Varying a nanobody against a HicA family toxin

The target is a type II toxin-antitoxin HicA family toxin from unclassified Candidatus Micrarchaeota: MGDKLPQISGRELIRVLGKIGIVPVAQRGSHVKLRGYYKEQLRYTTIPVHSNEDLPCGVIKAVLGDLGISRDEFFKLLE

The binder is a nanobody, numbered sequentially rather than by an antibody scheme, and starts as: QVQLQESGGGLVQPGGSLRLSCAASGTNVRRNFMGWYRQAPGKERELVASIFGDDFTIYAESVEGRFTISRDNVKNTLYLQMNSLKPEDTAMYYCRDQTRDSWGQGTQVTVSS

This is the structural model for those sequences.
Amino acid sequence: MGDKLPQISGRELIRVLGKIGIVPVAQRGSHVKLRGYYKEQLRYTTIPVHSNEDLPCGVIKAVLGDLGISRDEFFKLLE
Amino acid sequence: QVQLQESGGGLVQPGGSLRLSCAASGTNVRRNFMGWYRQAPGKERELVASIFGDDFTIYAESVEGRFTISRDNVKNTLYLQMNSLKPEDTAMYYCRDQTRDSWGQGTQVTVSS
Repeated sequence: MGDKLPQISGRELIRVLGKIGIVPVAQRGSHVKLRGYYKEQLRYTTIPVHSNEDLPCGVIKAVLGDLGISRDEFFKLLE
Repeated sequence: QVQLQESGGGLVQPGGSLRLSCAASGTNVRRNFMGWYRQAPGKERELVASIFGDDFTIYAESVEGRFTISRDNVKNTLYLQMNSLKPEDTAMYYCRDQTRDSWGQGTQVTVSS
């Protein structure tokens, strides 16, 4: 894992993605589905939300991959 | 057909408060994913607050601690309580059903001394 990605909860990741218009649209149990346009393409992802627990690094990577968000772009969103 | 009607905007001095309302029909504010958005002059529309599930709420960092999103499931109405208002909160505020991607027409909030 290393220090490639920050420690961030599902709630915080949802808030950060809301900045670029990727917002919650449905939920099944602890999993929240998000939808929005990024780089002119309609994107979807799913984020598990467990209170304020930090997401596993692999989950963050999968979400960014689903959305086409690079690591550098993601760090800029966190600022 | 989803219809969303915002109200409660106005002119207020810095430090003041407003409560926005969004009356909804053709959708269920308890079941769907609802949000408040704002667009200031010359800026893109941004998420202010969202509510879904069992009152799971999300706030933009710039409004957290000052704004509160809530809903009345009996009246099928979404609310935004805005406290400690600042000039940078000046914007057109929109209610949105995020699930159906439906928008209200907006209500203007102006914070000016």

The site on the target has a helical part, including Arg11, Ile14, Arg15 and Gly18, and strands carrying Val23 through Gln27, Val32 and Arg35. All structures and binding outcomes here are computer predictions, not measurements. Each variant mutates the template, the best binder so far.

We begin with leucine in place of Phe33 in CDR1, which lies along target residues Pro24 through Gln27, and valine in place of Phe56 in CDR2, which touches the target's Arg11 and Val49. Is this variant a weaker or stronger partner? Far weaker, the prediction says. Its pose is uncertain, and neither mutation can be singled out.

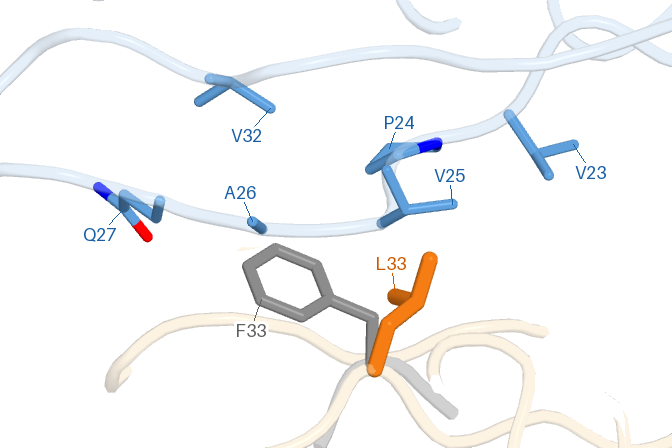
Leucine in place of Phe33 near target residues Val23 through Gln27, with the old side chain gray, the new one orange and the target blue. Dashes in these pictures mark polar contacts in a single prediction; a bond that most other predictions lack is treated as absent in the text.

Would leucine in place of Phe33 alone, against that same strand, leave binding any different? Yes, it is predicted to be much weaker. No reliable pose emerges, suggesting that leucine cannot replace the ring's broad, flat surface.

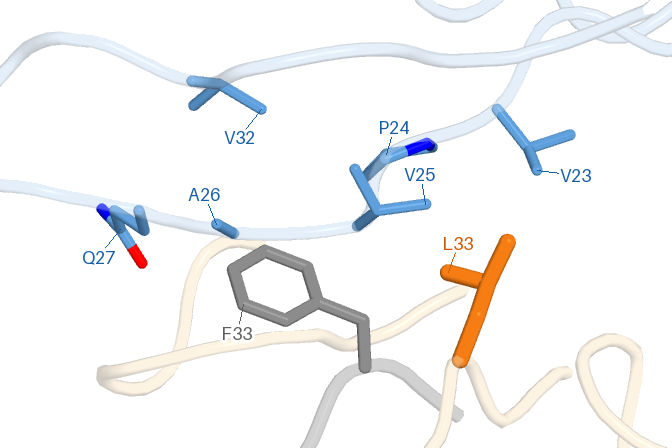
Leucine in place of Phe33, with target residues Val23 through Gln27 and Val32.

In CDR3, Gln98 touches the target's Val23, hydrogen-bonds to the Pro24 backbone and bonds through its own backbone to Arg35, which binder Asp101 grazes. With serine in place of Gln98 and asparagine in place of Asp101, does the binder hold on as well? No, its predicted hold is far poorer. The pose is unresolved, though serine may be too short to reach Pro24.

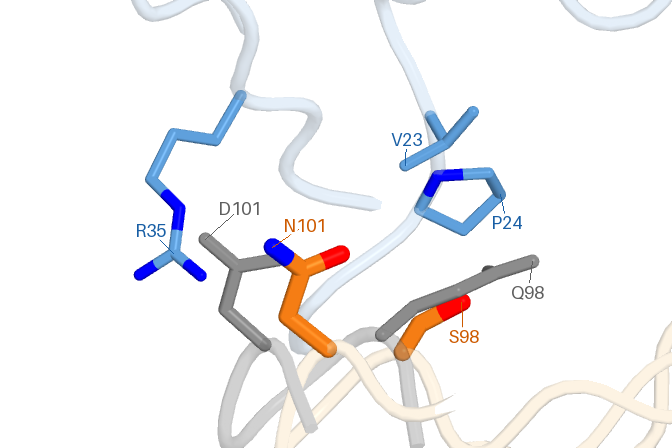
Serine and asparagine in place of Gln98 and Asp101, with target Val23, Pro24 and Arg35.

The binder's Thr57 backbone bonds to target Arg11, Ile58 rests against target Ile14 and Arg15, and Thr99 hydrogen-bonds to target Val25 and Arg35. With serine in place of Thr57 and valine in place of both Ile58 and Thr99, how well does it bind? Better, by prediction, and this becomes the template. Ser57 keeps its bond, Val58 touches Ile14, and Val99 keeps the Arg35 bond while trading the bond to Val25's backbone for packing. That nonpolar contact may help, but the mutations share the credit.

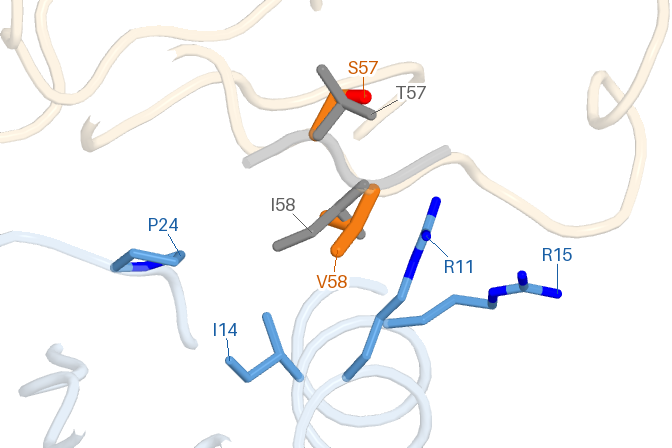
Valine and serine in place of Ile58 and Thr57, with target Arg11, Ile14, Arg15 and Pro24.

In CDR2, Phe52 now sits against the target's Pro24 and Val32. What is tryptophan in place of Phe52 likely to do to binding? It is expected to enhance it, and is carried forward. Trp52 keeps both contacts, reaches target Ile14 and hydrogen-bonds to target Gln27. The larger ring and its NH plausibly outweigh binder Phe56 losing its contacts with target Arg11 and Val49.

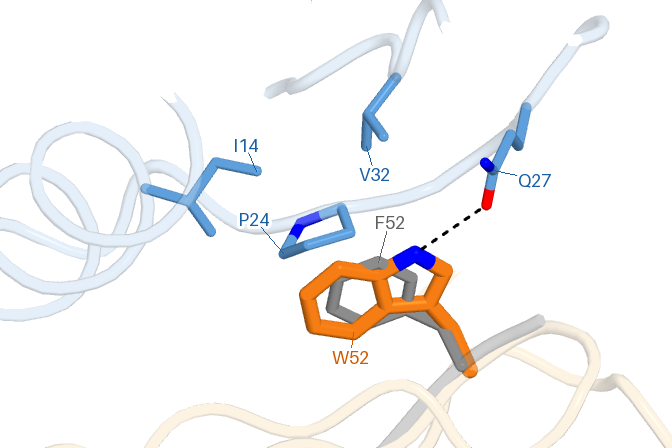
Tryptophan in place of Phe52, with target Ile14, Pro24, Gln27 and Val32.

Take phenylalanine in place of that Trp52, threonine in place of Ser57 by target Arg11, and methionine in place of Gln98 by target Val23 and Pro24. What does this do to binding? It sharply weakens predicted binding, leaving no dependable pose. The first two restore earlier residues, and the loss may reflect missing side-chain hydrogen bonds at both 52 and 98.

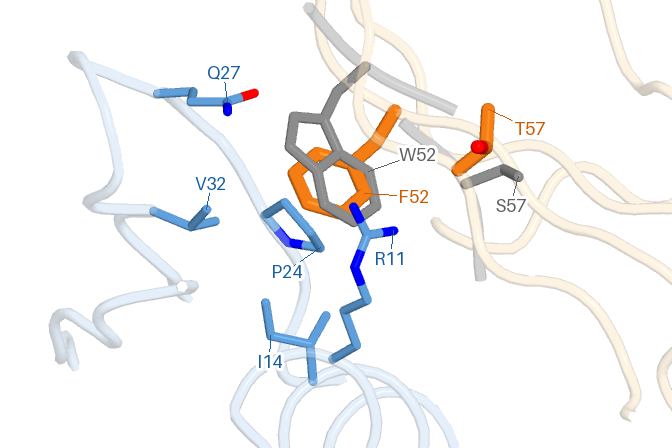
Phenylalanine and threonine in place of Trp52 and Ser57, with target Arg11, Ile14, Pro24 and Gln27.

With methionine in place of Phe33, along target Pro24 through Gln27, is the binder a weaker or stronger partner? Much weaker, as modelled. Methionine touches the same residues, and binder Phe56 regains target Val49, so the contacts do not explain the drop. Perhaps a rigid ring fits better than a flexible chain.

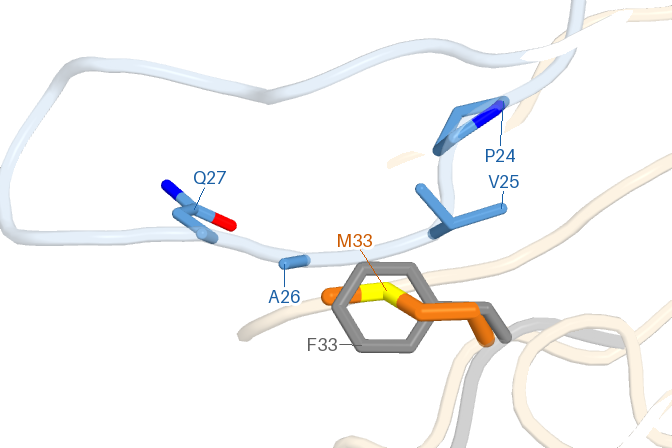
Methionine in place of Phe33, with target Pro24 through Gln27.

Would tryptophan in place of Phe33 on that strand, plus glutamine in place of Ser57 by target Arg11, change binding? Yes, computed binding falls steeply. The binder cannot be placed reliably. Tryptophan may be too bulky here, although glutamine could contribute.

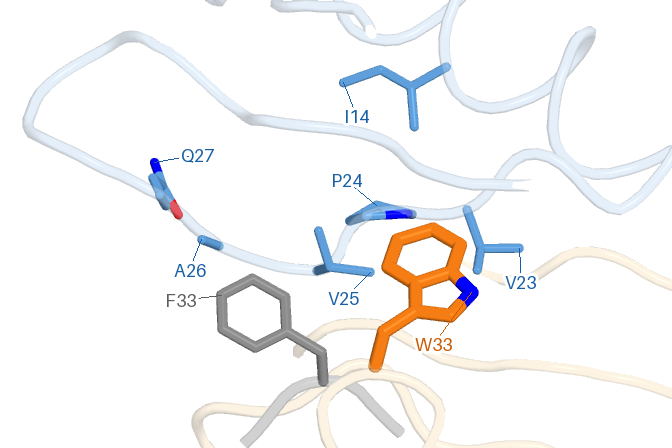
Tryptophan in place of Phe33, with target Ile14 and Val23 through Gln27.

Trp52 spans the target's Ile14, Pro24, Gln27 and Val32, while Val58 in this template meets Ile14 and Arg15. With asparagine in place of Trp52 and leucine in place of Val58, does the binder hold on as well? No, it is predicted to hold far less well. The pose is unclear, but small, polar asparagine probably leaves the nonpolar patch poorly covered.

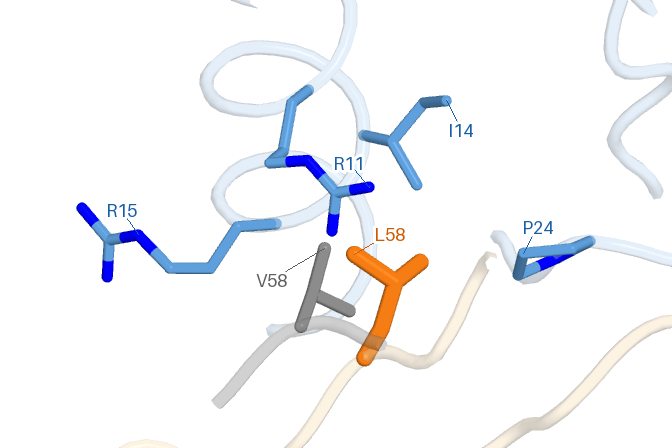
Leucine in place of Val58, with target Arg11, Ile14, Arg15 and Pro24.

Ser50 in CDR2 only brushes the target's Pro24. With aspartate in place of Ser50, how well does the variant bind? Far less well, by prediction, and without a settled pose. Burying a charge beside proline may be costly.

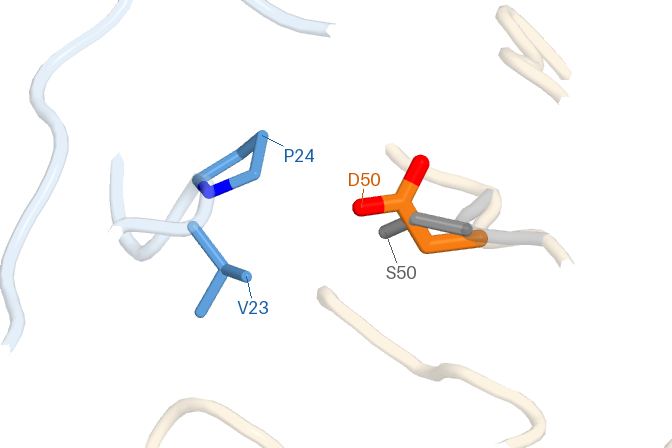
Aspartate in place of Ser50, overlaid on the template's pose, with target Val23 and Pro24.

Consider phenylalanine in place of Gln98, which bonds to target Pro24, and aspartate in place of Val99, which leans on target Val25. What are they likely to do to binding? They are expected to diminish it greatly. There is no trustworthy pose, but phenylalanine cannot make glutamine's side-chain bond, and aspartate seems ill suited to a nonpolar neighbor.

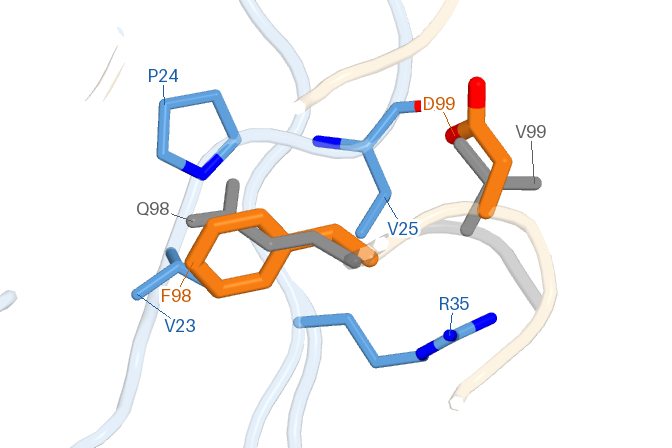
Phenylalanine and aspartate in place of Gln98 and Val99, overlaid on the template's pose, with target Val23 through Val25 and Arg35.

What does tyrosine in place of Trp52, which reaches target Ile14 and Gln27, do alongside valine in place of Arg96, a CDR3 residue grazing target Val23? The pair greatly weakens modelled binding. Tyr52 keeps only the target's Pro24 and Val32, Val96 makes no lasting contact, and binder Phe56 regains target Arg11. Losing tryptophan's reach is one plausible cause, and losing arginine another.

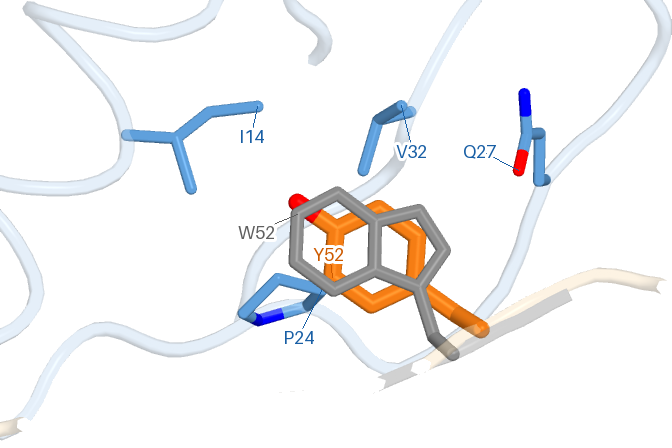
Tyrosine in place of Trp52, with target Ile14, Pro24, Gln27 and Val32.

Is a variant with just glycine in place of Arg96, beside target Val23, a weaker or stronger partner? Far weaker, the calculation suggests, with its pose in doubt. So slight a contact cannot explain this; arginine may instead support the shape of CDR3.

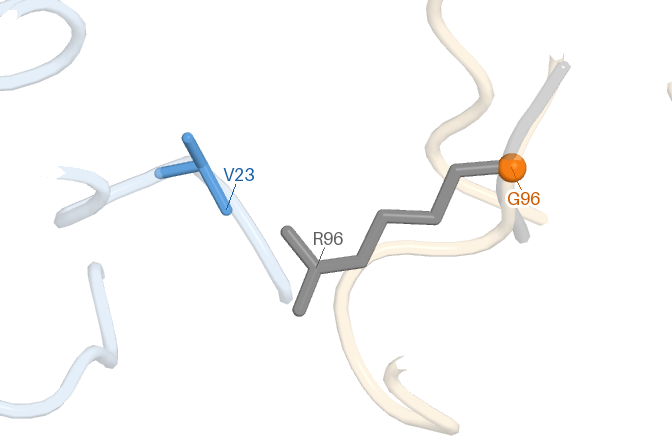
Glycine in place of Arg96, overlaid on the template's pose, with target Val23.

Would glutamate in place of Gln98, which meets target Val23, Pro24 and Arg35, alter binding? Yes, it is predicted to be far weaker. Glu98 gains a salt bridge to Arg35 but loses Val23 and Pro24. The pose shifts, and the binder also loses Trp52's bond to Gln27 and Val99's contacts with Val25 and Arg35. A likely reason is that a carboxylate, unlike an amide, cannot donate a hydrogen bond to a backbone carbonyl.

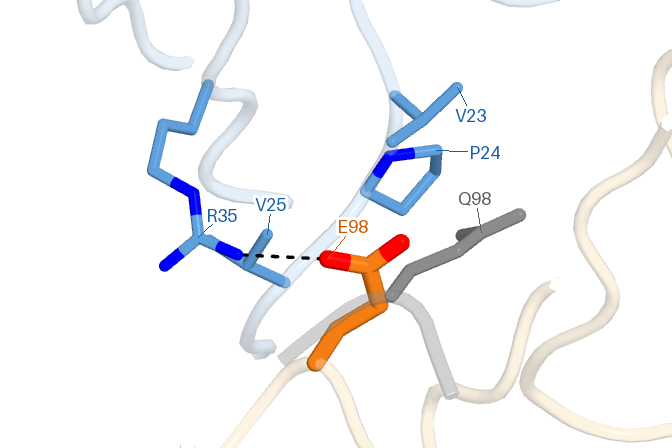
Glutamate in place of Gln98, with target Val23 through Val25 and Arg35.

Now put histidine in place of Phe33 and proline in place of Gln98, both contacting target Pro24, and glycine in place of Ser57 by target Arg11. Does the binder hold on as well? No, its computed hold is much poorer. No clear pose results; a more polar ring or a distorted loop could be responsible.

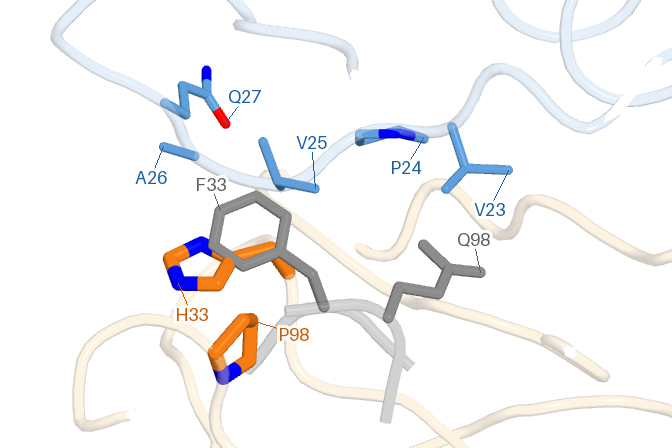
Histidine and proline in place of Phe33 and Gln98, with target Val23 through Gln27.

Another variant has threonine in place of Phe33 on the target strand, tyrosine in place of Phe56, now skimming target Gln27, and lysine in place of Arg96 near target Val23. How well does it bind? Much less well, the prediction indicates, with uncertain placement. This fits the earlier losses at 33 and 96 without separating them.

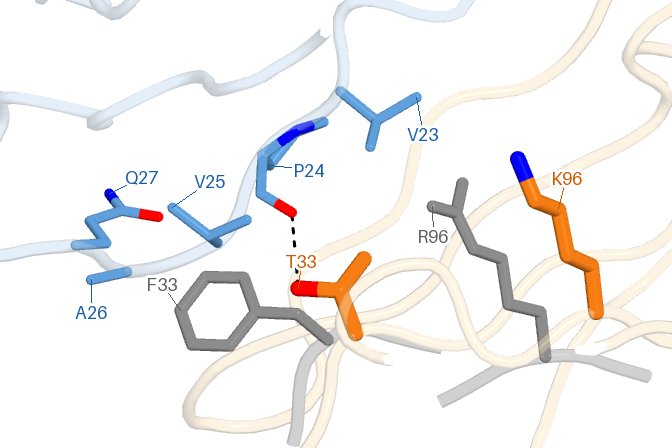
Threonine and lysine in place of Phe33 and Arg96, with target Val23 through Gln27.

Val99 touches the target's Val25 and bonds through its backbone to Arg35. What is isoleucine in place of Val99 likely to do to binding? It is predicted to diminish it greatly. Both contacts persist and so offer no explanation, though space may be tight.

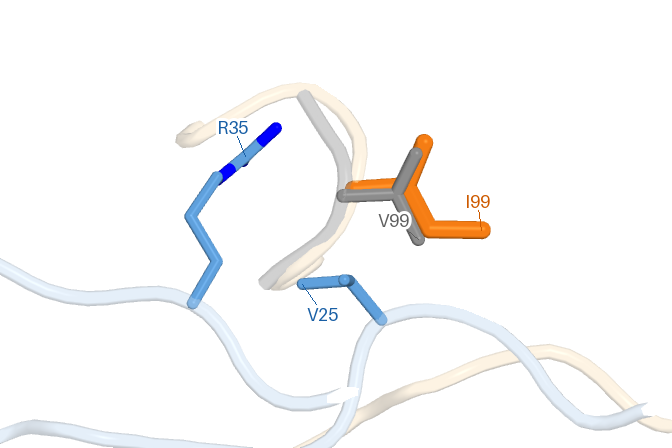
Isoleucine in place of Val99, with target Val25 and Arg35.

In CDR2, the Ser57 backbone bonds to target Arg11, and Tyr59 lightly touches target Arg15. What do tyrosine in place of Ser57 and leucine in place of Tyr59 do to binding? They strengthen predicted binding, and both are kept. The contacts are unchanged, leaving the cause and each mutation's share unknown.

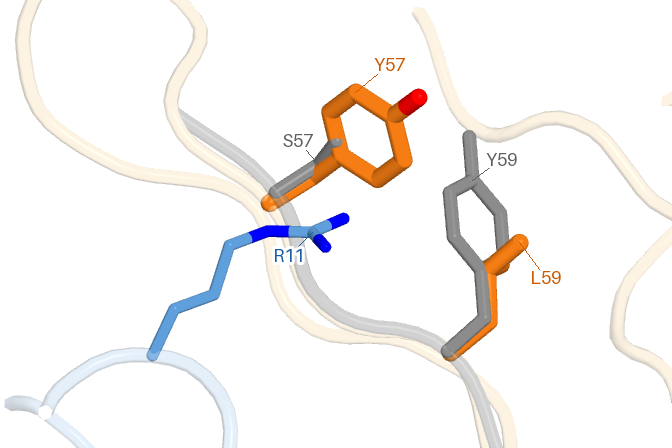
Tyrosine and leucine in place of Ser57 and Tyr59, with target Arg11.

The best design carries Trp52, Tyr57, Val58, Leu59 and Val99. Its interface is modelled with confidence, and it is predicted to bind far better than the start: QVQLQESGGGLVQPGGSLRLSCAASGTNVRRNFMGWYRQAPGKERELVASIWGDDFYVLAESVEGRFTISRDNVKNTLYLQMNSLKPEDTAMYYCRDQVRDSWGQGTQVTVSS

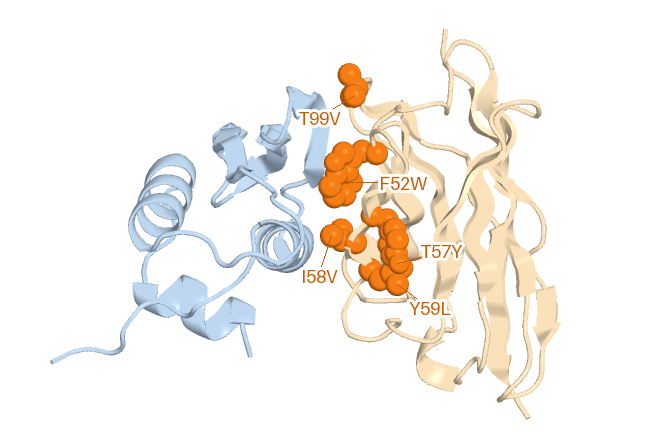
The final complex, with the target pale blue, the binder pale orange and side chains that differ from the start as orange spheres.

For this target, the predictions favor a binder with phenylalanine at 33 along the Pro24 to Gln27 strand, and tryptophan at 52 to cover Ile14, Pro24 and Val32 while bonding to Gln27. They favor glutamine's neutral amide at 98 for the target's Pro24 backbone, and compact valine at 99 against its Val25. The binder's Val58 and framework Leu47 supply nonpolar contacts to the helical part. Position 57 bonds through its backbone and accepts several side chains, doing best as tyrosine paired with Leu59.

The predictions disfavor leucine or methionine at 33, negative charge at 50 or 98, glycine at 96 and isoleucine at 99. Even a new salt bridge or a conservative mutation can come with a large predicted loss.